# Reworking a minibinder against ribosomal protein bL12

The target, a vertebrate protein containing the C-terminal domain of large ribosomal subunit protein bL12: MLNIPDMGMLQMAGASTRPAEGAAEADDEDVPLKLEKTHFTVRLTEIKGSDKVKLIKEVKACIPGINLVQAKKLVESLPQEIKANVVKEEAETLKASLEAAGGGVVVD

The starting binder, 67 residues long: SMLKKLIKAIKKKIIREYIRRTLKKAMKKGPKAVKEAVENGYEVWLDILGADEEPEEGIEEVKRELA

Predicted complex (target, then binder):
Amino acid sequence: MLNIPDMGMLQMAGASTRPAEGAAEADDEDVPLKLEKTHFTVRLTEIKGSDKVKLIKEVKACIPGINLVQAKKLVESLPQEIKANVVKEEAETLKASLEAAGGGVVVD
Amino acid sequence: SMLKKLIKAIKKKIIREYIRRTLKKAMKKGPKAVKEAVENGYEVWLDILGADEEPEEGIEEVKRELA
């Protein structure tokens, strides 16, 4: 634990002025809408193109540390999660790459 | 149809012979070379024959023939 960072070192500023309202600088985003996602999951849901091999190779490229056997198994057992907890820009990049290779992709 | 199947069978035979030769050489070099040869053979199989021609079964059959 980083010194219970918000409590140990910062609490004097937050605790005194806005009972709880300034407690978290992150809460300072004004908890605007709980619906604003910051992390996304990229799932491959179907094979739209006729070139399954192209999609298999793209999946291997998207997931570090897997081999072609594993990538083929993923493509043959859809739907499958490709990456989780990625930022929006990365999720859209992954989606574009997989769709270009002939995959049906969902980002959620 | 029949012609496509014959061409595919010829390709499969050629690719299997390629994999057999490369695996045989890799077995003399050690386990790391064998792993690389299997991965390379799998890729060549996919590129030429496609995923529907069961690359796993083809490579395992060759491995059993060399055992």
């Amino acid at each position: 634990m980083l010194n219970i960072p918000d409590m140990g070192m910062l609490q004097m500023a937050g605790a005194s002025t806005r009972p709880a309202e300034g407690a978290a600088e992150a809460d300072d985003e004004d908890v605007p809408l709980k619906l604003e996602k910051t992390h996304f999951t990229v799932r491959l849901t179907e094979i739209k193109g006729s070139d399954k091999v192209k999609l298999i190779k793209e999946v291997k490229a998207c997931i570090p540390g897997i081999n072609l056997v594993q990538a083929k198994k993923l493509v043959e057992s859809l739907p499958q999660e490709i990456k989780a907890n990625v930022v929006k820009e990365e999720a859209e990049t992954l989606k574009a790459s997989l769709e270009a290779a002939g995959g049906g992709v969902v980002v959620d | 149809s029949m012609l496509k199947k014959l061409i595919k069978a010829i390709k499969k035979k050629i690719i299997r012979e390629y994999i057999r030769r490369t695996l045989k050489k890799a077995m003399k070099k050690g386990p790391k070379a064998v792993k690389e040869a299997v991965e390379n053979g799998y890729e060549v199989w996919l590129d030429i024959l496609g995923a529907d021609e069961e690359p796993e079964e083809g490579i395992e059959e060759v491995k059993r023939e060399l055992a």

The site lay mostly on helices of the target, where hydrophobic Val53, Ile56, Leu68 and Val69 sat among Lys52, Lys57, Lys60 and Lys72, with Asn67 and Glu76 nearby. The binder met it with its second helix, the following loop and the start of its third helix. All structures and binding effects described here were computed, not measured.

Each candidate was made from the best design so far, called the template, and compared with it. Replacements were always in the binder.

## The second helix

The first candidate put methionine in place of Leu46 and tyrosine in place of Asp52, and was predicted to bind far worse. Leu46, on the second helix, had rested against the target's Val53 and Leu68, while Asp52, in the loop, had formed a salt bridge with the target's Lys52. Methionine is more flexible than leucine, and tyrosine lacks the charge for that bridge. Either could have mattered, but no reliable bound structure emerged.

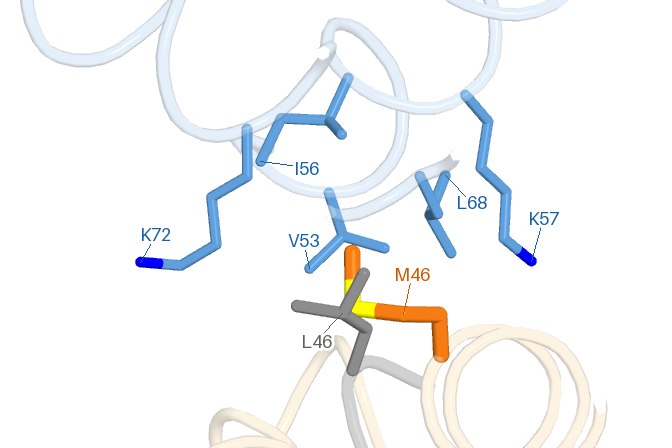
Methionine in place of Leu46 near target Val53, Ile56, Lys57, Leu68 and Lys72, with the old side chain gray, the new one orange and target residues blue. Each close-up shows one of several predicted models, with close polar atoms joined by dashes; a bond that most other predictions lack is treated as absent in the text.

Aspartate in place of Asn40 left predicted binding about the same and was not kept. Although on the second helix, neither side chain held a steady contact with the target, so the added charge apparently found no partner.

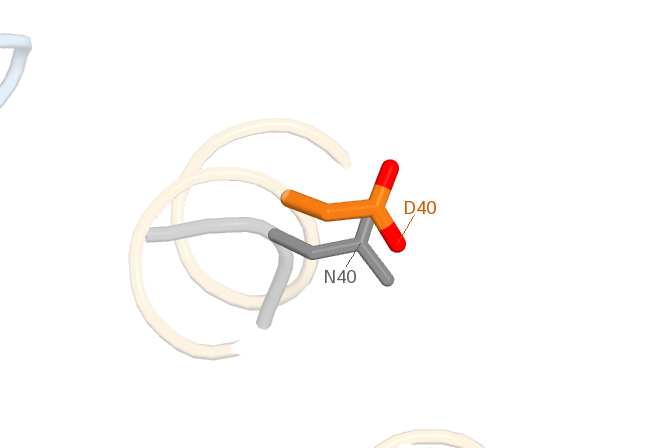
Aspartate in place of Asn40, with no target residue close enough to draw.

Glutamate in place of Pro31, methionine in place of Tyr42 and isoleucine in place of Glu43 were together predicted to weaken binding greatly. Pro31 had made no lasting contact, but Tyr42 had lain across the target's Leu68, Val69 and Lys72, and Glu43 had paired with its Lys57 while touching its Leu68. The candidate could not be placed with confidence, plausibly because it had lost both a broad ring and a complementary charge.

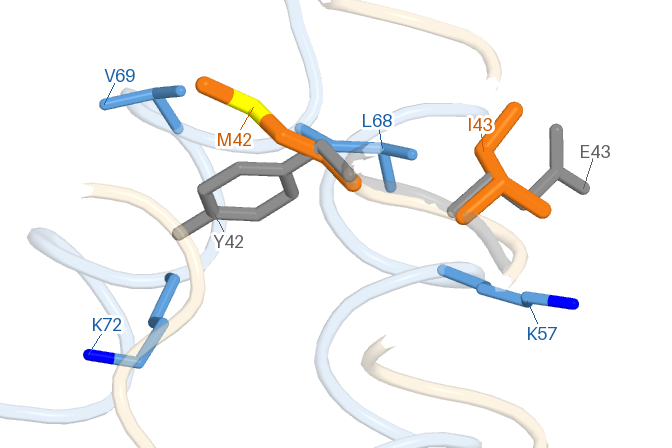
Isoleucine in place of Glu43 and methionine in place of Tyr42, overlaid on the template's pose beside target Lys57, Leu68, Val69 and Lys72.

## Around the target's Lys72

With valine in place of Ile15 and alanine in place of Glu56, the next candidate was predicted to bind better, and it became the template. Position 15, on the first helix, had no steady contact before or after. Glu56, on the third, had formed a salt bridge with the target's Lys72. Alanine gave that up, and the binder's Glu54 took over the pairing, despite coming close to the target's like-charged Glu76.

Meanwhile, the binder's Glu39 lost its hold on the target's Leu68, and the binder's Asp52 its bridge to the target's Lys52. Glu54 may have been the better-placed partner for Lys72, but neither replacement was tested alone.

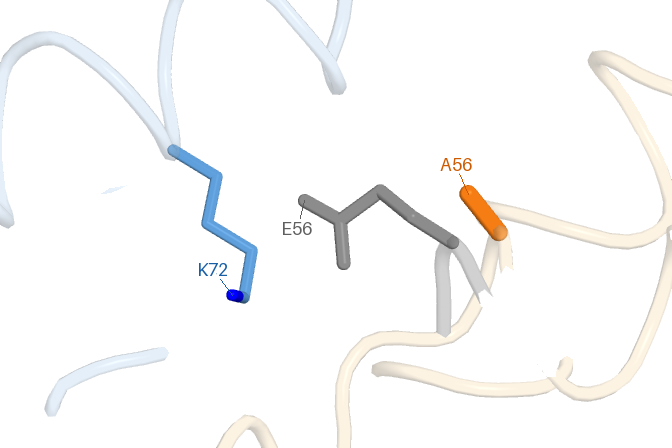
Alanine in place of Glu56, beside target Lys72.

Leucine in place of Tyr42, lysine in place of Ala51 and alanine in place of Pro55 gave a candidate predicted to bind far worse. In the template, Tyr42 had covered the hydrophobic patch, Ala51 had sat against the target's Lys52, and Pro55 against its Lys72. With no dependable model of the new complex, the causes could only be inferred: less packing surface, one lysine facing another, or a looser start to the third helix.

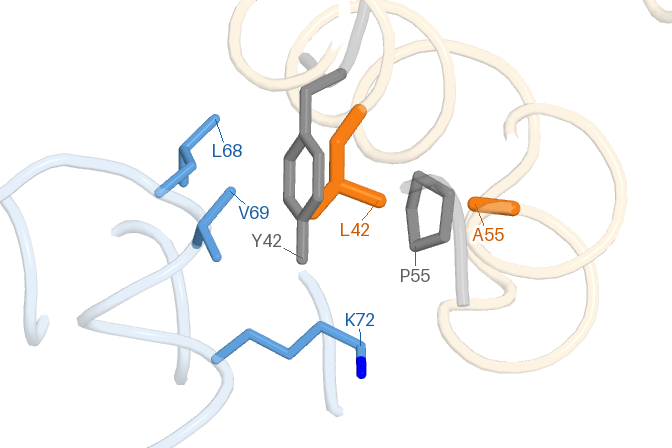
Leucine in place of Tyr42 and alanine in place of Pro55, with target Leu68, Val69 and Lys72.

Phenylalanine in place of Tyr42, combined with lysine in place of Glu54, was predicted to weaken binding. The new ring still lay against the target's Leu68, Val69 and Lys72, so that packing did not require the hydroxyl. Lys54, however, made no steady contact where glutamate had bridged to the target's Lys72, and the return of the bridge between binder Asp52 and target Lys52 did not compensate. The charge reversal seemed the likelier cause, though the pair left that unproven.

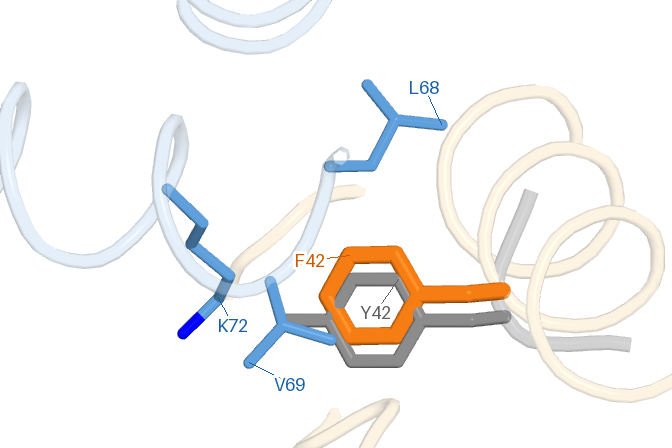
Phenylalanine in place of Tyr42, with target Leu68, Val69 and Lys72.

## The first helix and the face toward the target's Leu68

A candidate carrying arginine in place of Leu6, arginine in place of Lys8 and serine in place of Thr22 was predicted to bind better, and all three replacements were carried forward. These first-helix positions had no steady contact with the target in either design, so the contacts did not explain the gain.

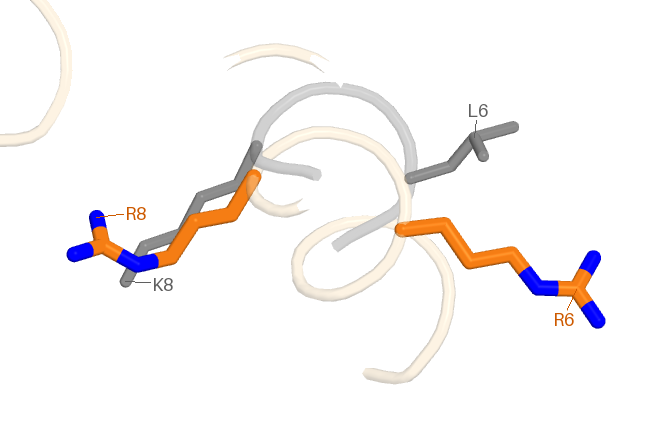
Arginine in place of both Leu6 and Lys8, with no target residue near enough to show.

Predicted binding weakened sharply with aspartate in place of both Glu39 and Leu46. Glu39 had only grazed the target's Asn67 in this template, whereas Leu46 had nestled among its Val53, Leu68 and Lys72. No trustworthy complex was obtained. Burying a carboxylate against hydrophobic side chains strips it of water at considerable cost, which made position 46 a reasonable suspect without clearing position 39.

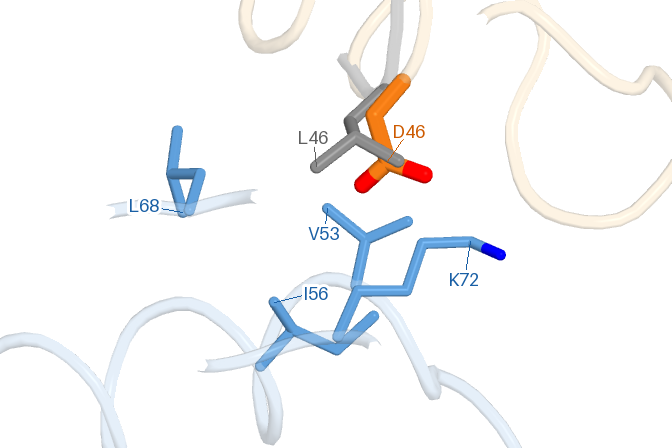
Aspartate in place of Leu46, overlaid on the template's pose near target Val53, Ile56, Leu68 and Lys72.

Alanine in place of Lys35, on its own, was predicted to strengthen binding and joined the template. Neither residue engaged the target steadily. One turn along the second helix, however, Glu39 now packed against the target's Asn67 and Leu68 and regained its hydrogen bond to the Leu68 backbone, while the binder's Leu46 slipped off that leucine. Alanine favors helices, and removing a positive charge may also have eased this end of the helix toward a lysine-rich surface.

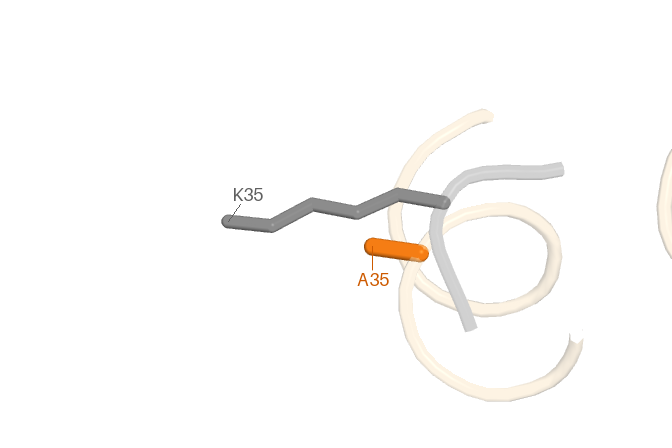
Alanine in place of Lys35, with no target residue within drawing range.

Glutamine in place of Glu39, isoleucine in place of Glu43 and lysine in place of Leu46 were predicted to make binding much worse. The original residues had supplied the hydrogen bond to the target's Leu68 backbone, a salt bridge to its Lys57 and packing against its Val53, respectively. The candidate had no convincing placement. Removing two acids and adding a lysine probably made the helix a poor match for the positively charged site.

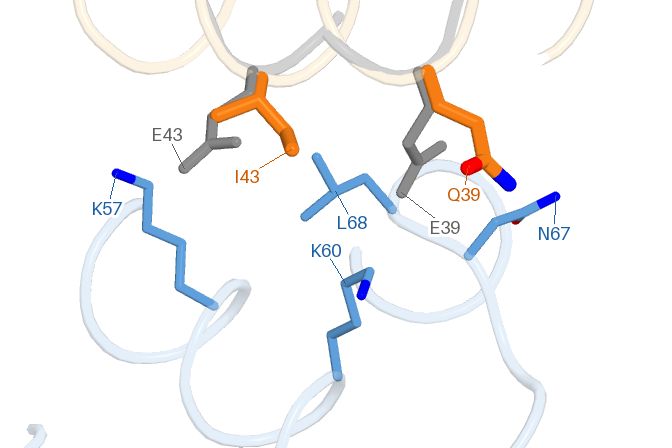
Glutamine in place of Glu39 and isoleucine in place of Glu43, overlaid on the template's pose by target Lys57, Lys60, Asn67 and Leu68.

## The loop between the second and third helices

Threonine in place of Glu54 was predicted to weaken binding severely. Glutamate had reached the target's Lys72 to form a salt bridge, while the short, neutral threonine kept no steady contact. This single replacement suggested that the bridge was worth more than any repulsion from the target's nearby Glu76.

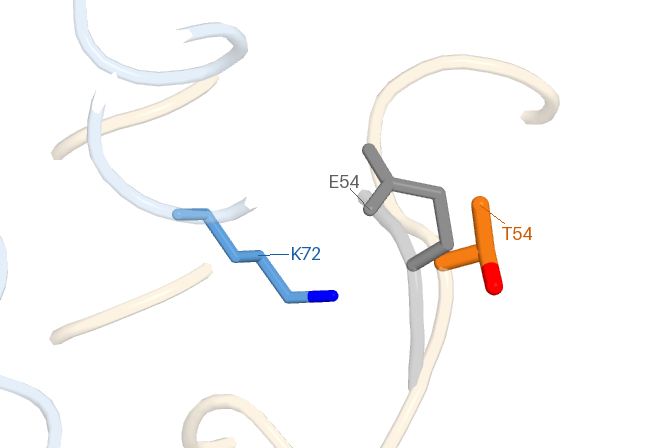
Threonine in place of Glu54, beside target Lys72.

The candidate with glutamate in place of Ala51 was predicted to bind far worse. Alanine had tucked against the target's Lys52, so an acid might have looked like a natural partner, yet the complex could no longer be modelled reliably. Lysine here had also been part of a much poorer candidate. A snug space with little room for a long side chain of either charge would fit both results.

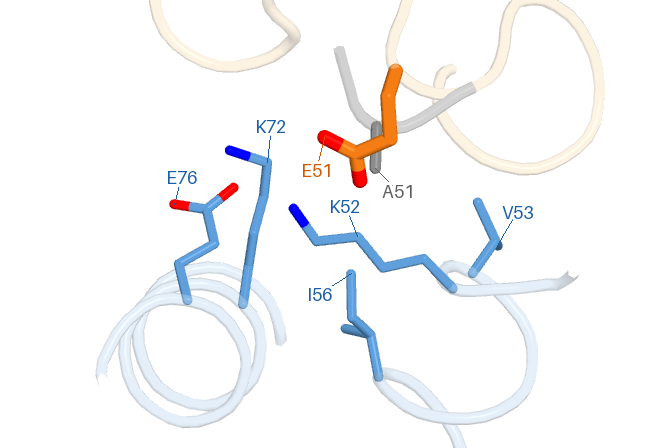
Glutamate in place of Ala51, among target Lys52, Val53, Ile56, Lys72 and Glu76.

## The acidic side chains of the second helix and loop

Arginine in place of Glu39 together with glycine in place of Glu54 was predicted to weaken binding greatly. These glutamates had held opposite ends of the interface, one at the target's Asn67 and Leu68, the other at its Lys72. The new binding position was uncertain, but arginine could have been repelled by the target's Lys60, and glycine had no side chain to offer a salt bridge.

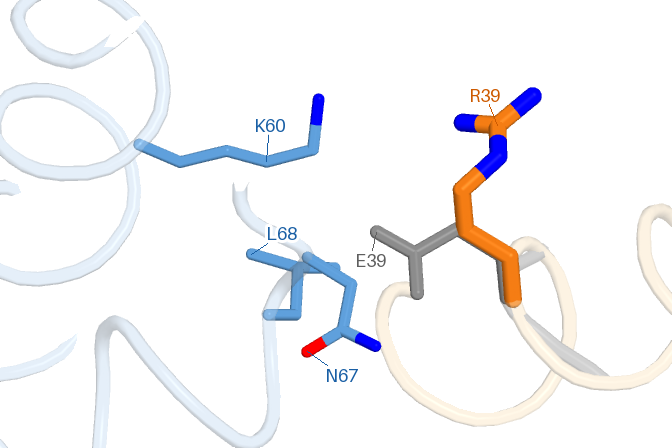
Arginine in place of Glu39, overlaid on the template's pose near target Lys60, Asn67 and Leu68.

Lysine in place of Glu39, serine in place of Glu43 and alanine in place of Asp47 produced far weaker predicted binding. Glu43 and Asp47 had both paired with the target's Lys57, and Glu39 had bonded to its Leu68 backbone. No credible docking remained, consistent with the helix needing its acidic stripe, although the share of each replacement was unknown.

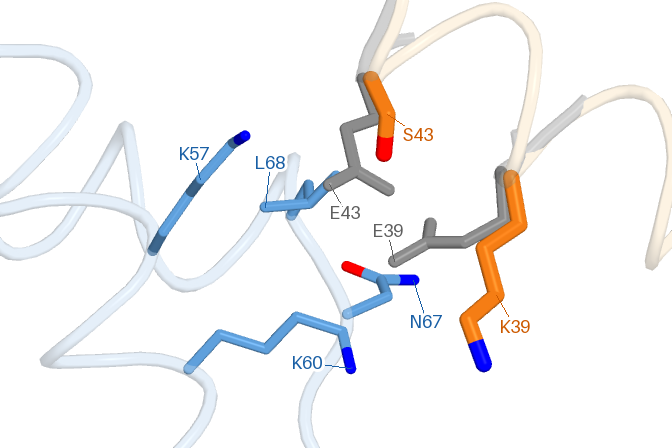
Lysine in place of Glu39 and serine in place of Glu43, overlaid on the template's pose with target Lys57, Lys60, Asn67 and Leu68.

With only asparagine in place of Glu39, the binder was predicted to bind much worse. Glutamate had lain against the target's Asn67 and Leu68 and accepted the backbone hydrogen bond, whereas the candidate yielded no reliable arrangement. Asparagine can accept hydrogen bonds too, but it is shorter and uncharged. Reach and charge may both have counted, since aspartate and glutamine, each preserving just one, had appeared in much poorer candidates, albeit alongside other replacements.

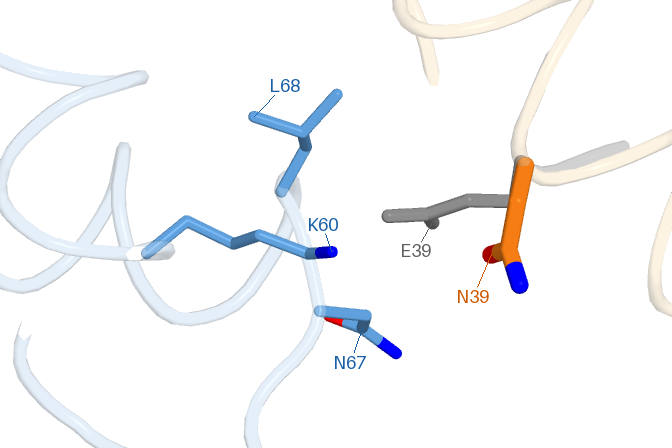
Asparagine in place of Glu39, near target Lys60, Asn67 and Leu68.

Methionine in place of Leu3, glycine in place of Glu54 and alanine in place of Gly58 were predicted to weaken binding by a wide margin. Positions 3 and 58 had no steady target contact before or after. Gly54 merely brushed the target's Lys72, which glutamate had held in a salt bridge, and the binder's Pro55 lost its packing against that lysine. Lost charge and a floppier loop offered a likely explanation, in keeping with the threonine result.

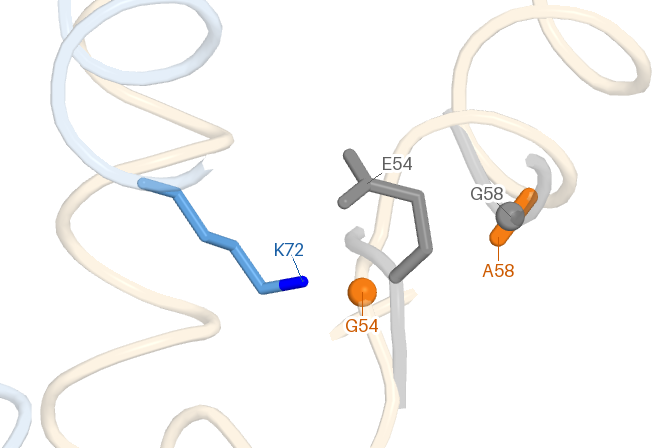
Glycine in place of Glu54 and alanine in place of Gly58, with target Lys72.

## The whole interface

The best design was the template that arose with alanine in place of Lys35, and it was predicted to bind far better than the starting binder. It also carried arginine in place of Leu6 and Lys8, valine in place of Ile15, serine in place of Thr22 and alanine in place of Glu56. Its interface was modelled with confidence, yet none of the replaced residues touched the target steadily, which suggested that the gains were indirect.

Its sequence: SMLKKRIRAIKKKIVREYIRRSLKKAMKKGPKAVAEAVENGYEVWLDILGADEEPAEGIEEVKRELA

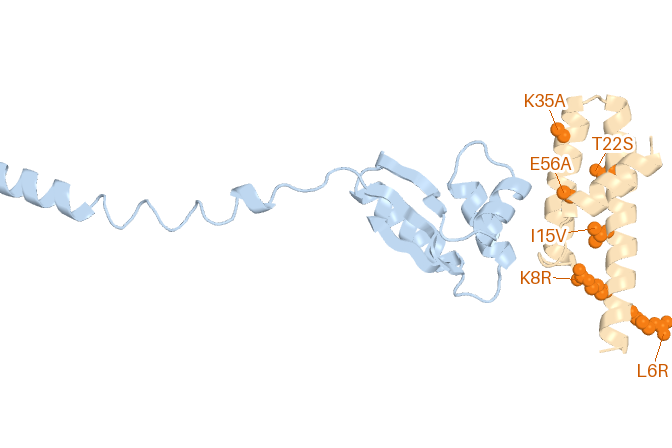
The final complex, with the target pale blue, the binder pale orange and side chains that differ from the start as orange spheres.

Against this target, the predictions favored a hydrophobic center edged with well-placed acids. The center called for an aromatic ring at binder position 42, over the target's Leu68, Val69 and Lys72, and leucine at 46 against its Val53. Around these, the favored binder had Glu39 reaching the target's Leu68 backbone, Glu43 and Asp47 facing the target's Lys57, and Glu54 pairing with the target's Lys72. It also kept a small Ala51 against the target's Lys52 and a rigid Pro55 against its Lys72.

Single replacements gave the clearest support for Glu39, Ala51 and Glu54, and for alanine over lysine at 35, while the other preferences rested on combined changes. The predictions argued against shortening, neutralizing or reversing the interface acids of the final design, putting a charge at 46, or crowding position 51, even with an acid beside a target lysine.